# Mutating a nanobody against a Crp/Fnr family regulator

The target is a Crp/Fnr family transcriptional regulator from Bacteroidota.

Target sequence: MNEKSNLWFFEEVDLFNVLCPHKTAGLQDKHEFTTYKKNEFIYFADEQAKYIYMIAEGRVKIGHYSDDGKEIVKAILGAGEIFGELALTGEERRADFAQAMDDNTNVCPVSIDEMRGLMADNKELSFKIYKLIGLRIRKLERKVESLVFKDARTRVIEFLKDAAAWKGKKVGFETMIPTKLTHKDIANLTGTSRQTVTTILNELKEANLINFDRRKILIRDLEQLK

Starting nanobody, numbered sequentially rather than by an antibody scheme: QVQLVESGGRLVQTGGSLRLSCAASGDTSSILWMGWFRQAPGKEREFVAAITWSTGKTYYADSVAGRFTISRDNAKNTVALQMNSLKPEDTAIYYCAASVQYSNRPPRYYWGQGTQVTVSS

All structures and binding outcomes here are computed predictions, not measurements.

## 1. Thr55 to His

The binder's Thr55, in CDR2, hydrogen-bonds to target Asp46. With His in its place, the mutant scores about level with the starting design, which remains the incumbent.

His55 lies against target Asp46 and Arg93 and hydrogen-bonds to the arginine. Binder Ser54 picks up a bond to Asp46, while binder Asn104 loses its backbone bond to target Tyr51. The gains and losses may simply cancel.

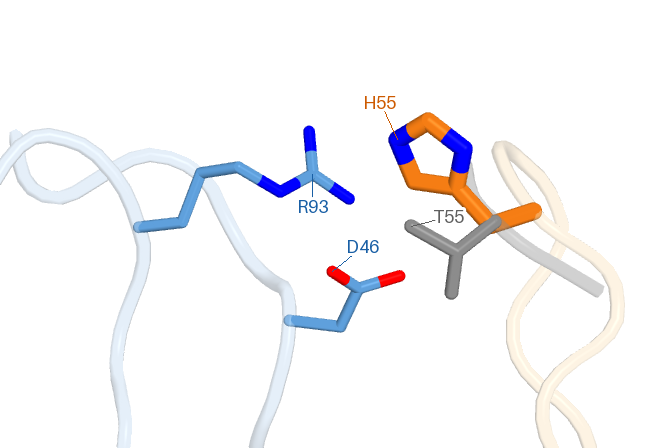
Thr55 to His beside target Asp46 and Arg93, with the old side chain gray, the new one orange and target residues blue. The close-ups each come from a single predicted structure, whose polar contacts are dashed; the text goes by what most predictions agree on, which may be fewer bonds.

## 2. Leu32 to Phe and Pro106 to Lys

Leu32 in CDR1 rests against target Glu47, and Pro106 in CDR3 against target Tyr51 and Pro109. Changing them to Phe and Lys gives far worse predicted binding, and the incumbent stays.

No reliable bound arrangement emerges. A flexible, charged lysine may be a poor substitute for proline against two rings, though the bulkier Phe32 could also be responsible.

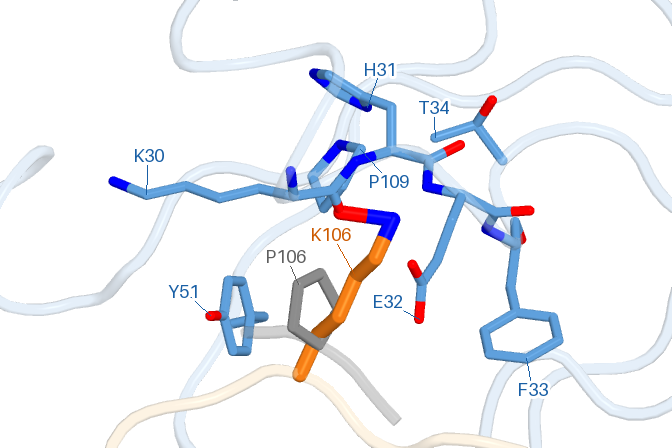
Pro106 to Lys, with target residues including Thr34, Tyr51 and Pro109.

## 3. Ala50 to Pro and Tyr59 to Phe

Both original CDR2 residues contact target Phe44, and Tyr59 also reaches target Ala45 and Tyr65. The mutant scores below the incumbent and is set aside.

Its position on the target is uncertain. Proline removes a backbone NH and might distort the binder, while Phe lacks the tyrosine hydroxyl; either could matter.

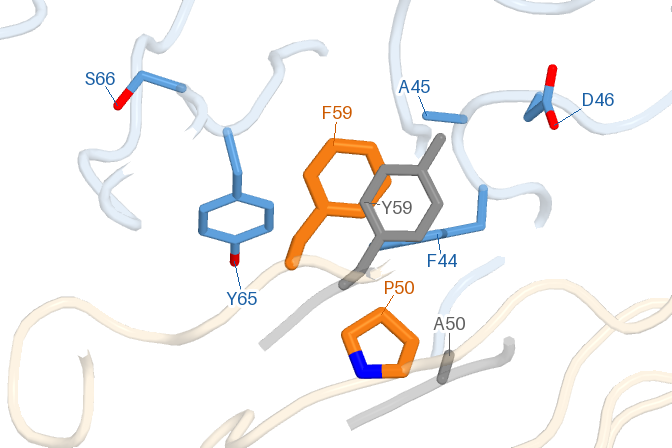
Ala50 to Pro and Tyr59 to Phe near target Phe44, Ala45, Asp46 and Tyr65.

## 4. Ser54 to Asn and Pro107 to Arg

Ser54 in CDR2 hydrogen-bonds to target Arg93, while Pro107 in CDR3 only grazes target Tyr36, Glu47 and Tyr53. With Asn and Arg here, the nanobody is predicted to bind worse, so neither is kept.

The model cannot place this mutant with confidence. Possibly Asn fits less well than the small serine, or the loop needs proline's rigidity.

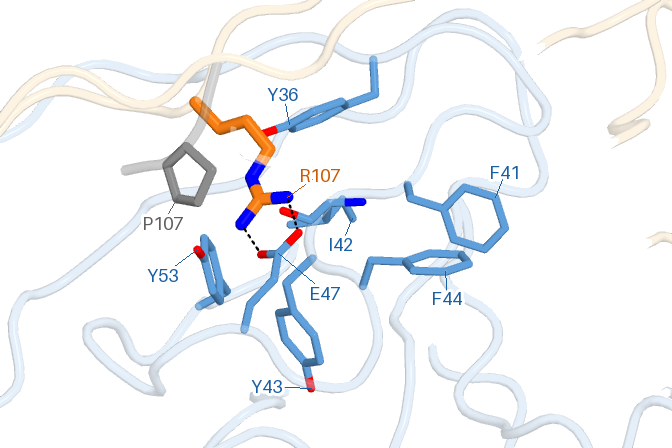
Pro107 to Arg among target residues including Tyr36, Glu47 and Tyr53.

## 5. Ser54 to Pro and Pro107 to Val

The same positions change again, removing the serine that bonds to target Arg93 and the proline near target Tyr53. This mutant scores far below the incumbent and is dropped.

There is no dependable complex to inspect. Adding a proline to one loop and removing one from another could disturb both shapes, but the effects cannot be separated.

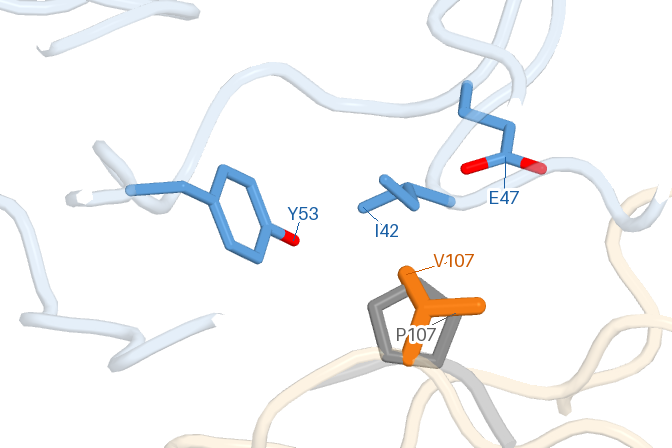
Pro107 to Val beside target Ile42, Glu47 and Tyr53.

## 6. Tyr59 to Leu and Ser99 to Gly

Binder Tyr59 covers target Phe44, Ala45 and Tyr65, whereas Ser99 in CDR3 just brushes target Glu47. Predicted binding is worse with Leu and Gly, leaving the incumbent in place.

Leu59 still meets target Phe44 and Tyr65 but misses Ala45, and Gly99 makes no consistent contact. A new salt bridge from binder Arg45 to target Glu40 appears insufficient to compensate. Reduced coverage or a looser CDR3 could explain the decline.

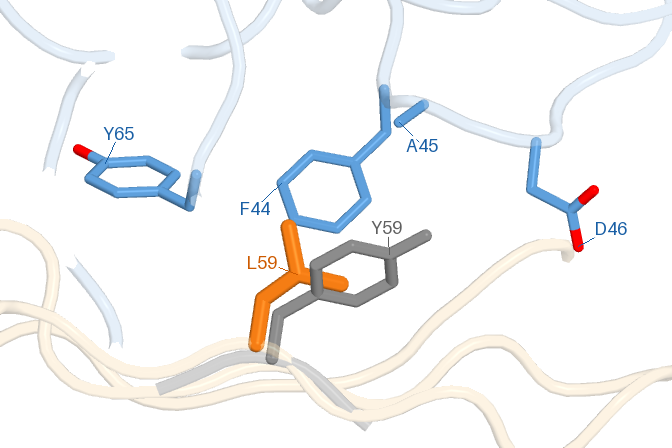
Tyr59 to Leu with target Phe44, Ala45, Asp46 and Tyr65.

## 7. Leu32 to Thr and Tyr59 to Lys

A small polar residue replaces the leucine against target Glu47, and a charged chain replaces the ring on target Phe44, Ala45 and Tyr65. The result scores far below the incumbent and is discarded.

No trustworthy placement is found. Lysine may suit this largely aromatic patch poorly, although Thr32 could contribute too.

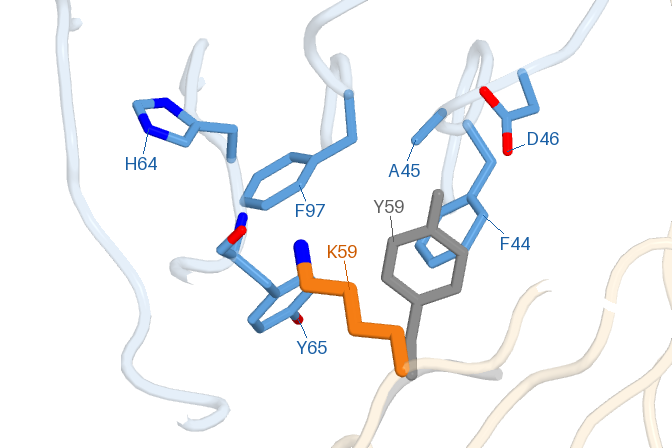
Tyr59 to Lys, overlaid on the earlier design's pose, near target Phe44, Ala45, Asp46 and Tyr65.

## 8. Tyr59 to Val and Pro106 to Leu

Branched hydrophobic residues replace the tyrosine on the target's Phe44 patch and the proline against target Tyr51 and Pro109. The mutant is predicted to bind far worse, and the starting design carries on.

The bound geometry is again unresolved. Hydrophobicity alone seems insufficient at one or both sites, where shape may also count.

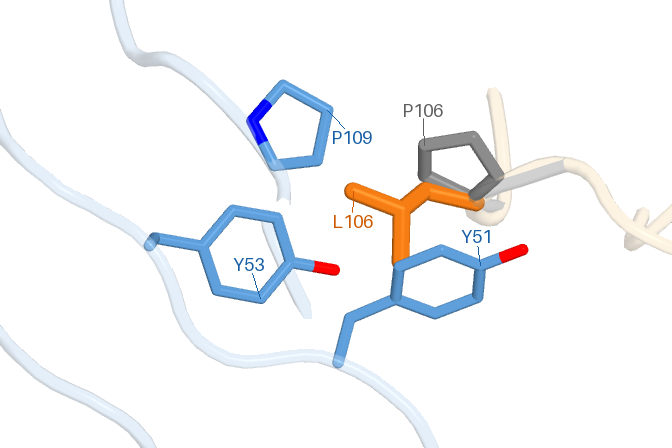
Pro106 to Leu, superimposed on the earlier design's pose, with target Tyr51, Tyr53 and Pro109.

## 9. Thr52 to Met and Asn104 to Gly

Thr52 in CDR2 sits against target Asp46, and Asn104 in CDR3 makes a backbone hydrogen bond to target Tyr51. This mutant scores above the starting design and becomes the incumbent, carrying both mutations forward.

Met52 and Gly104 preserve those contacts, while binder Thr55 loses its bond to Asp46, so the contacts do not readily explain the gain. Methionine might fill space better, or glycine might ease the loop's turn.

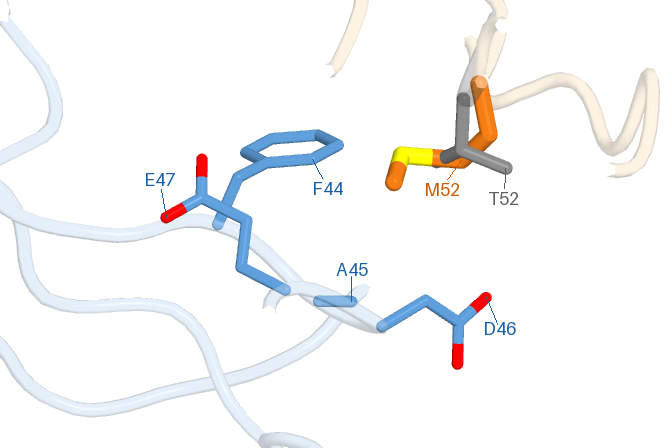
Thr52 to Met alongside target Phe44, Ala45, Asp46 and Glu47.

## 10. Tyr59 to Met and Arg105 to Tyr

In the new incumbent, Tyr59 lies on target Phe44 and Ala45 and hydrogen-bonds to Asp46. Arg105 in CDR3 has a backbone bond to target Tyr51. Substituting Met and Tyr makes predicted binding far worse, and neither is retained.

Tyr105 keeps the backbone bond. Met59 touches target Phe44 and Tyr65 but gives up Ala45 and the Asp46 bond. Those losses may matter, as may removing a positive charge from CDR3.

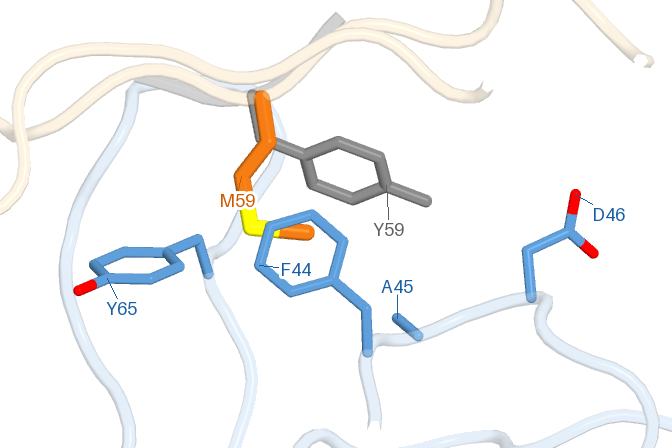
Tyr59 to Met near target Phe44, Ala45, Asp46 and Tyr65.

## 11. Gly104 to Phe and Tyr109 to Glu

Binder Gly104 bonds through its backbone to target Tyr51. Tyr109, also in CDR3, leans on target Glu40 and Phe41 and hydrogen-bonds to the latter's backbone. The mutant scores far below the incumbent, which stands.

The prediction settles on no convincing complex. Glu109 would replace a ring with a negative charge near target Glu40, a plausible source of repulsion, and Phe104 might crowd the loop.

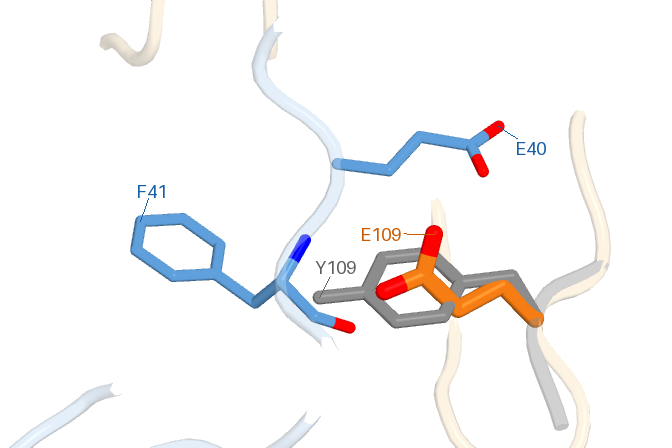
Tyr109 to Glu, placed on the earlier design's pose, beside target Glu40 and Phe41.

## 12. Leu32 to Ile and Gly56 to Asp

Binder Leu32 contacts target Glu47, while Gly56 in CDR2 has no lasting contact with the target. With Ile and Asp, the nanobody is predicted to bind better and takes over as incumbent.

Ile32 still meets Glu47, and Asp56 finds no steady partner. Elsewhere, binder Ser54 bonds to target Asp46, binder Gln101 bonds to the backbone of target Gln48, and binder Pro107 meets target Tyr43. In exchange, binder Trp33 leaves target Phe41, binder Glu44 loses its salt bridge to target Lys38, and binder Arg105 loses its backbone bond to target Tyr51. The benefit may come from this indirect resettling, and neither mutation can be credited alone.

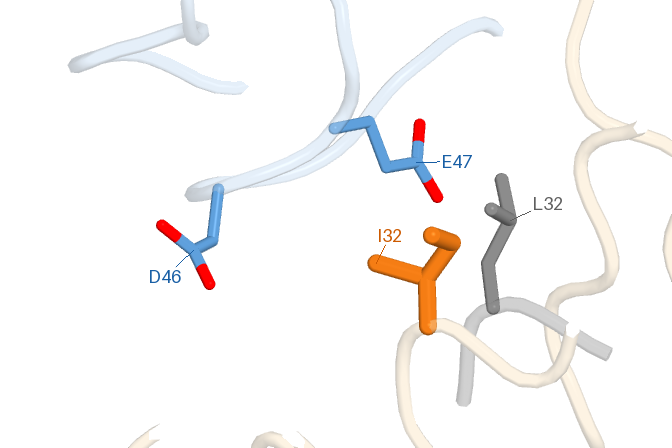
Leu32 to Ile next to target Asp46 and Glu47.

## 13. Tyr109 to Phe

Binder Tyr109 now rests on target Phe41 and hydrogen-bonds to target Glu47. Changing it to Phe removes only the hydroxyl. The mutant scores above the incumbent and replaces it.

Phe109 lies against target Glu40 and Phe41. Binder Trp33 regains target Phe41, binder Glu44 its salt bridge to target Lys38, and binder Thr55 its bond to target Asp46. Meanwhile, binder Met52, Ser54 and Ser99 lose interactions with target Phe44, Asp46 and Glu47, respectively.

The gain belongs to this single mutation. A hydrogen bond must repay the cost of stripping water from its partners, and here the ring may sit better without one.

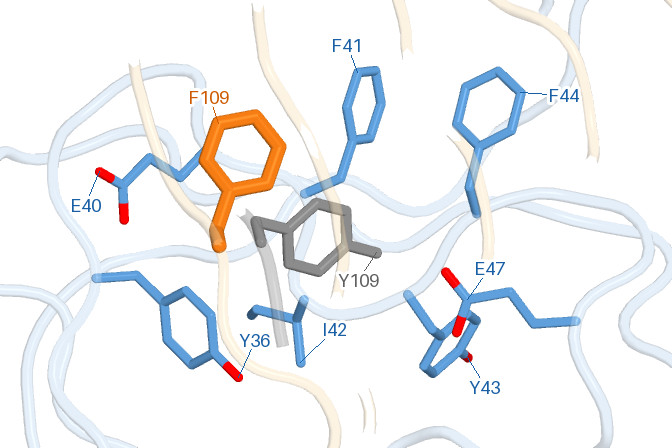
Tyr109 to Phe among target residues including Glu40, Phe41 and Glu47.

## 14. Ile32 to Leu

This mutation restores the original CDR1 residue where Ile32 touches target Glu47. Predicted binding is essentially unchanged, so the incumbent keeps Ile.

Leu makes the same contact, and the two appear interchangeable. That hints that Asp56 mattered in mutant 12, although it is never tested alone and position 109 has since changed.

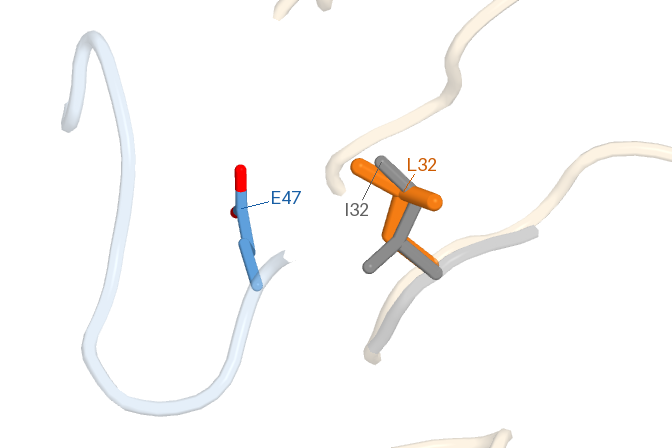
Ile32 to Leu beside target Glu47.

## 15. Tyr59 to Asp and Ser99 to Gln

Binder Tyr59 sits on target Phe44 and Ala45, and Ser99 makes only glancing contact with target Glu47. With Asp and Gln, the mutant scores far below the incumbent and goes no further.

Its placement is too uncertain for contacts to be read. Asp59 would remove aromatic packing and bring negative charge near target Asp46, while Gln99 might be too large.

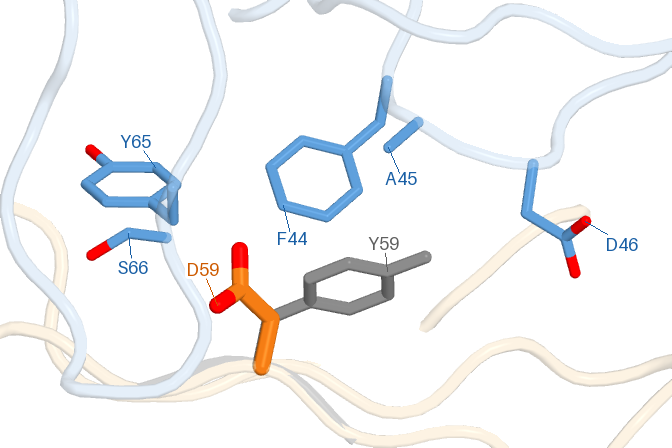
Tyr59 to Asp, mapped onto the earlier design's pose, near target Phe44, Ala45, Asp46 and Tyr65.

## 16. Tyr59 to Trp and Phe109 to Arg

A larger ring replaces the tyrosine on target Phe44 and Ala45, and a positive side chain replaces the phenylalanine on target Glu40 and Phe41. The pair is predicted to bind far worse, so the incumbent holds.

Trp59 extends its reach to target Asp46 and Tyr65. Arg109 bonds to the backbone of target Phe41 but loses the ring's packing. Binder Trp33, Thr55 and Asp62 also lose interactions with target Phe41, Asp46 and Gly69, respectively. Uncovering Phe41 may be costly, or the bulky Trp may displace its neighbours.

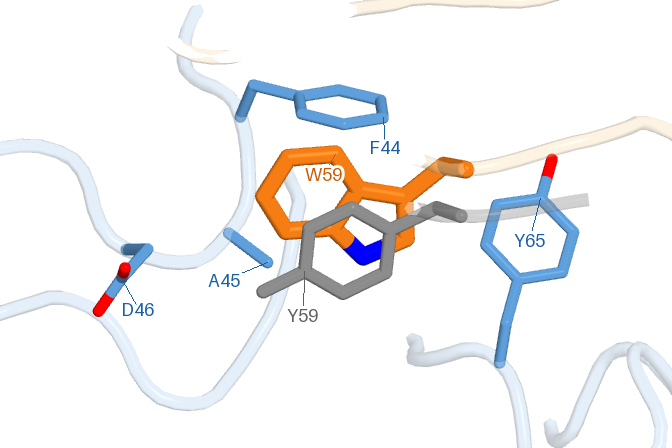
Tyr59 to Trp with target Phe44, Ala45, Asp46 and Tyr65.

## 17. Thr55 to Glu

Glu replaces the binder threonine that hydrogen-bonds to target Asp46. The mutant scores about even with the incumbent, and Thr55 stays.

Glu55 forms a salt bridge with target Arg93 but also approaches the negative Asp46, so attraction and repulsion may offset each other. New hydrogen bonds from binder Tyr59 and Ser99 to target Asp46 and Glu47 bring no evident net benefit.

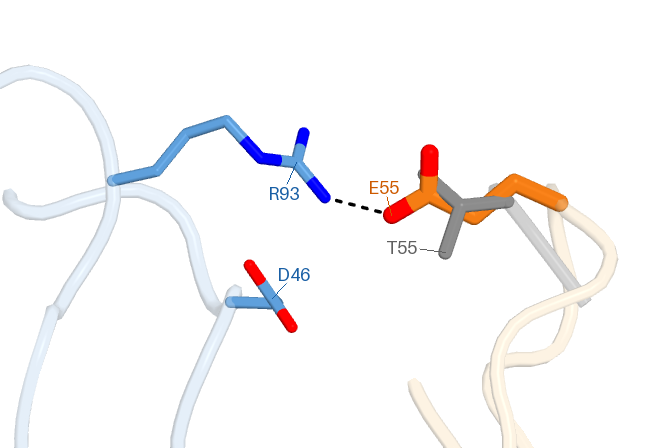
Thr55 to Glu near target Asp46 and Arg93.

## The best design and what the target wants

The best design is mutant 13, which combines Leu32 to Ile, Thr52 to Met, Gly56 to Asp, Asn104 to Gly and Tyr109 to Phe. It is predicted to bind far better than the starting nanobody, with moderate confidence in the modelled interface.

Final sequence: QVQLVESGGRLVQTGGSLRLSCAASGDTSSIIWMGWFRQAPGKEREFVAAIMWSTDKTYYADSVAGRFTISRDNAKNTVALQMNSLKPEDTAIYYCAASVQYSGRPPRFYWGQGTQVTVSS

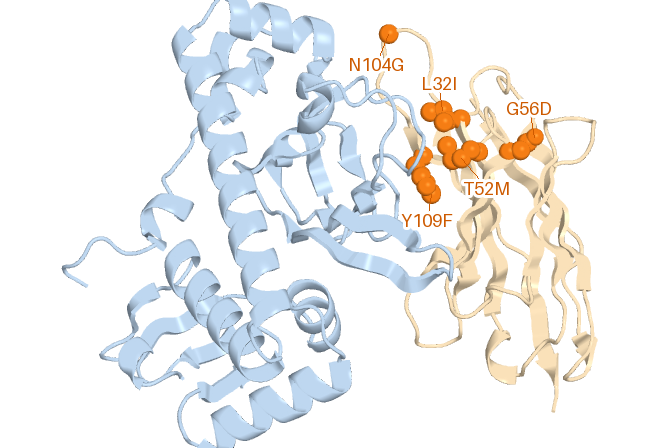
The whole final complex, with the target pale blue, the binder pale orange and side chains that differ from the start as orange spheres.

The predictions favor aromatic cover over the target's Phe41 and Phe44, supplied by binder Trp33, Phe37, Phe47, Tyr59 and Phe109. The clearest preference is Phe over Tyr at binder position 109. Tyr is the safest choice at 59, where every replacement scores lower, though always alongside a second mutation.

Around this core, the modelled binder uses framework Glu44, Arg45 and Trp111 for polar contacts with target Lys38, Asn39 and Glu40. CDR3 holds target Tyr51 through backbone bonds at 104 and 105 and packing by Pro106. The predictions favor keeping the binder's prolines at 106 and 107, Met52 together with Gly104, and Asp56 with either Ile or Leu at 32. Position 55, facing the opposite charges of target Asp46 and Arg93, accepts Thr, His or Glu about equally.

With the caution that the evidence comes from paired mutations, the predictions argue against charged side chains at binder positions 59 and 109, new prolines in CDR2, and trading the rings at 59, 106 and 109 for open chains.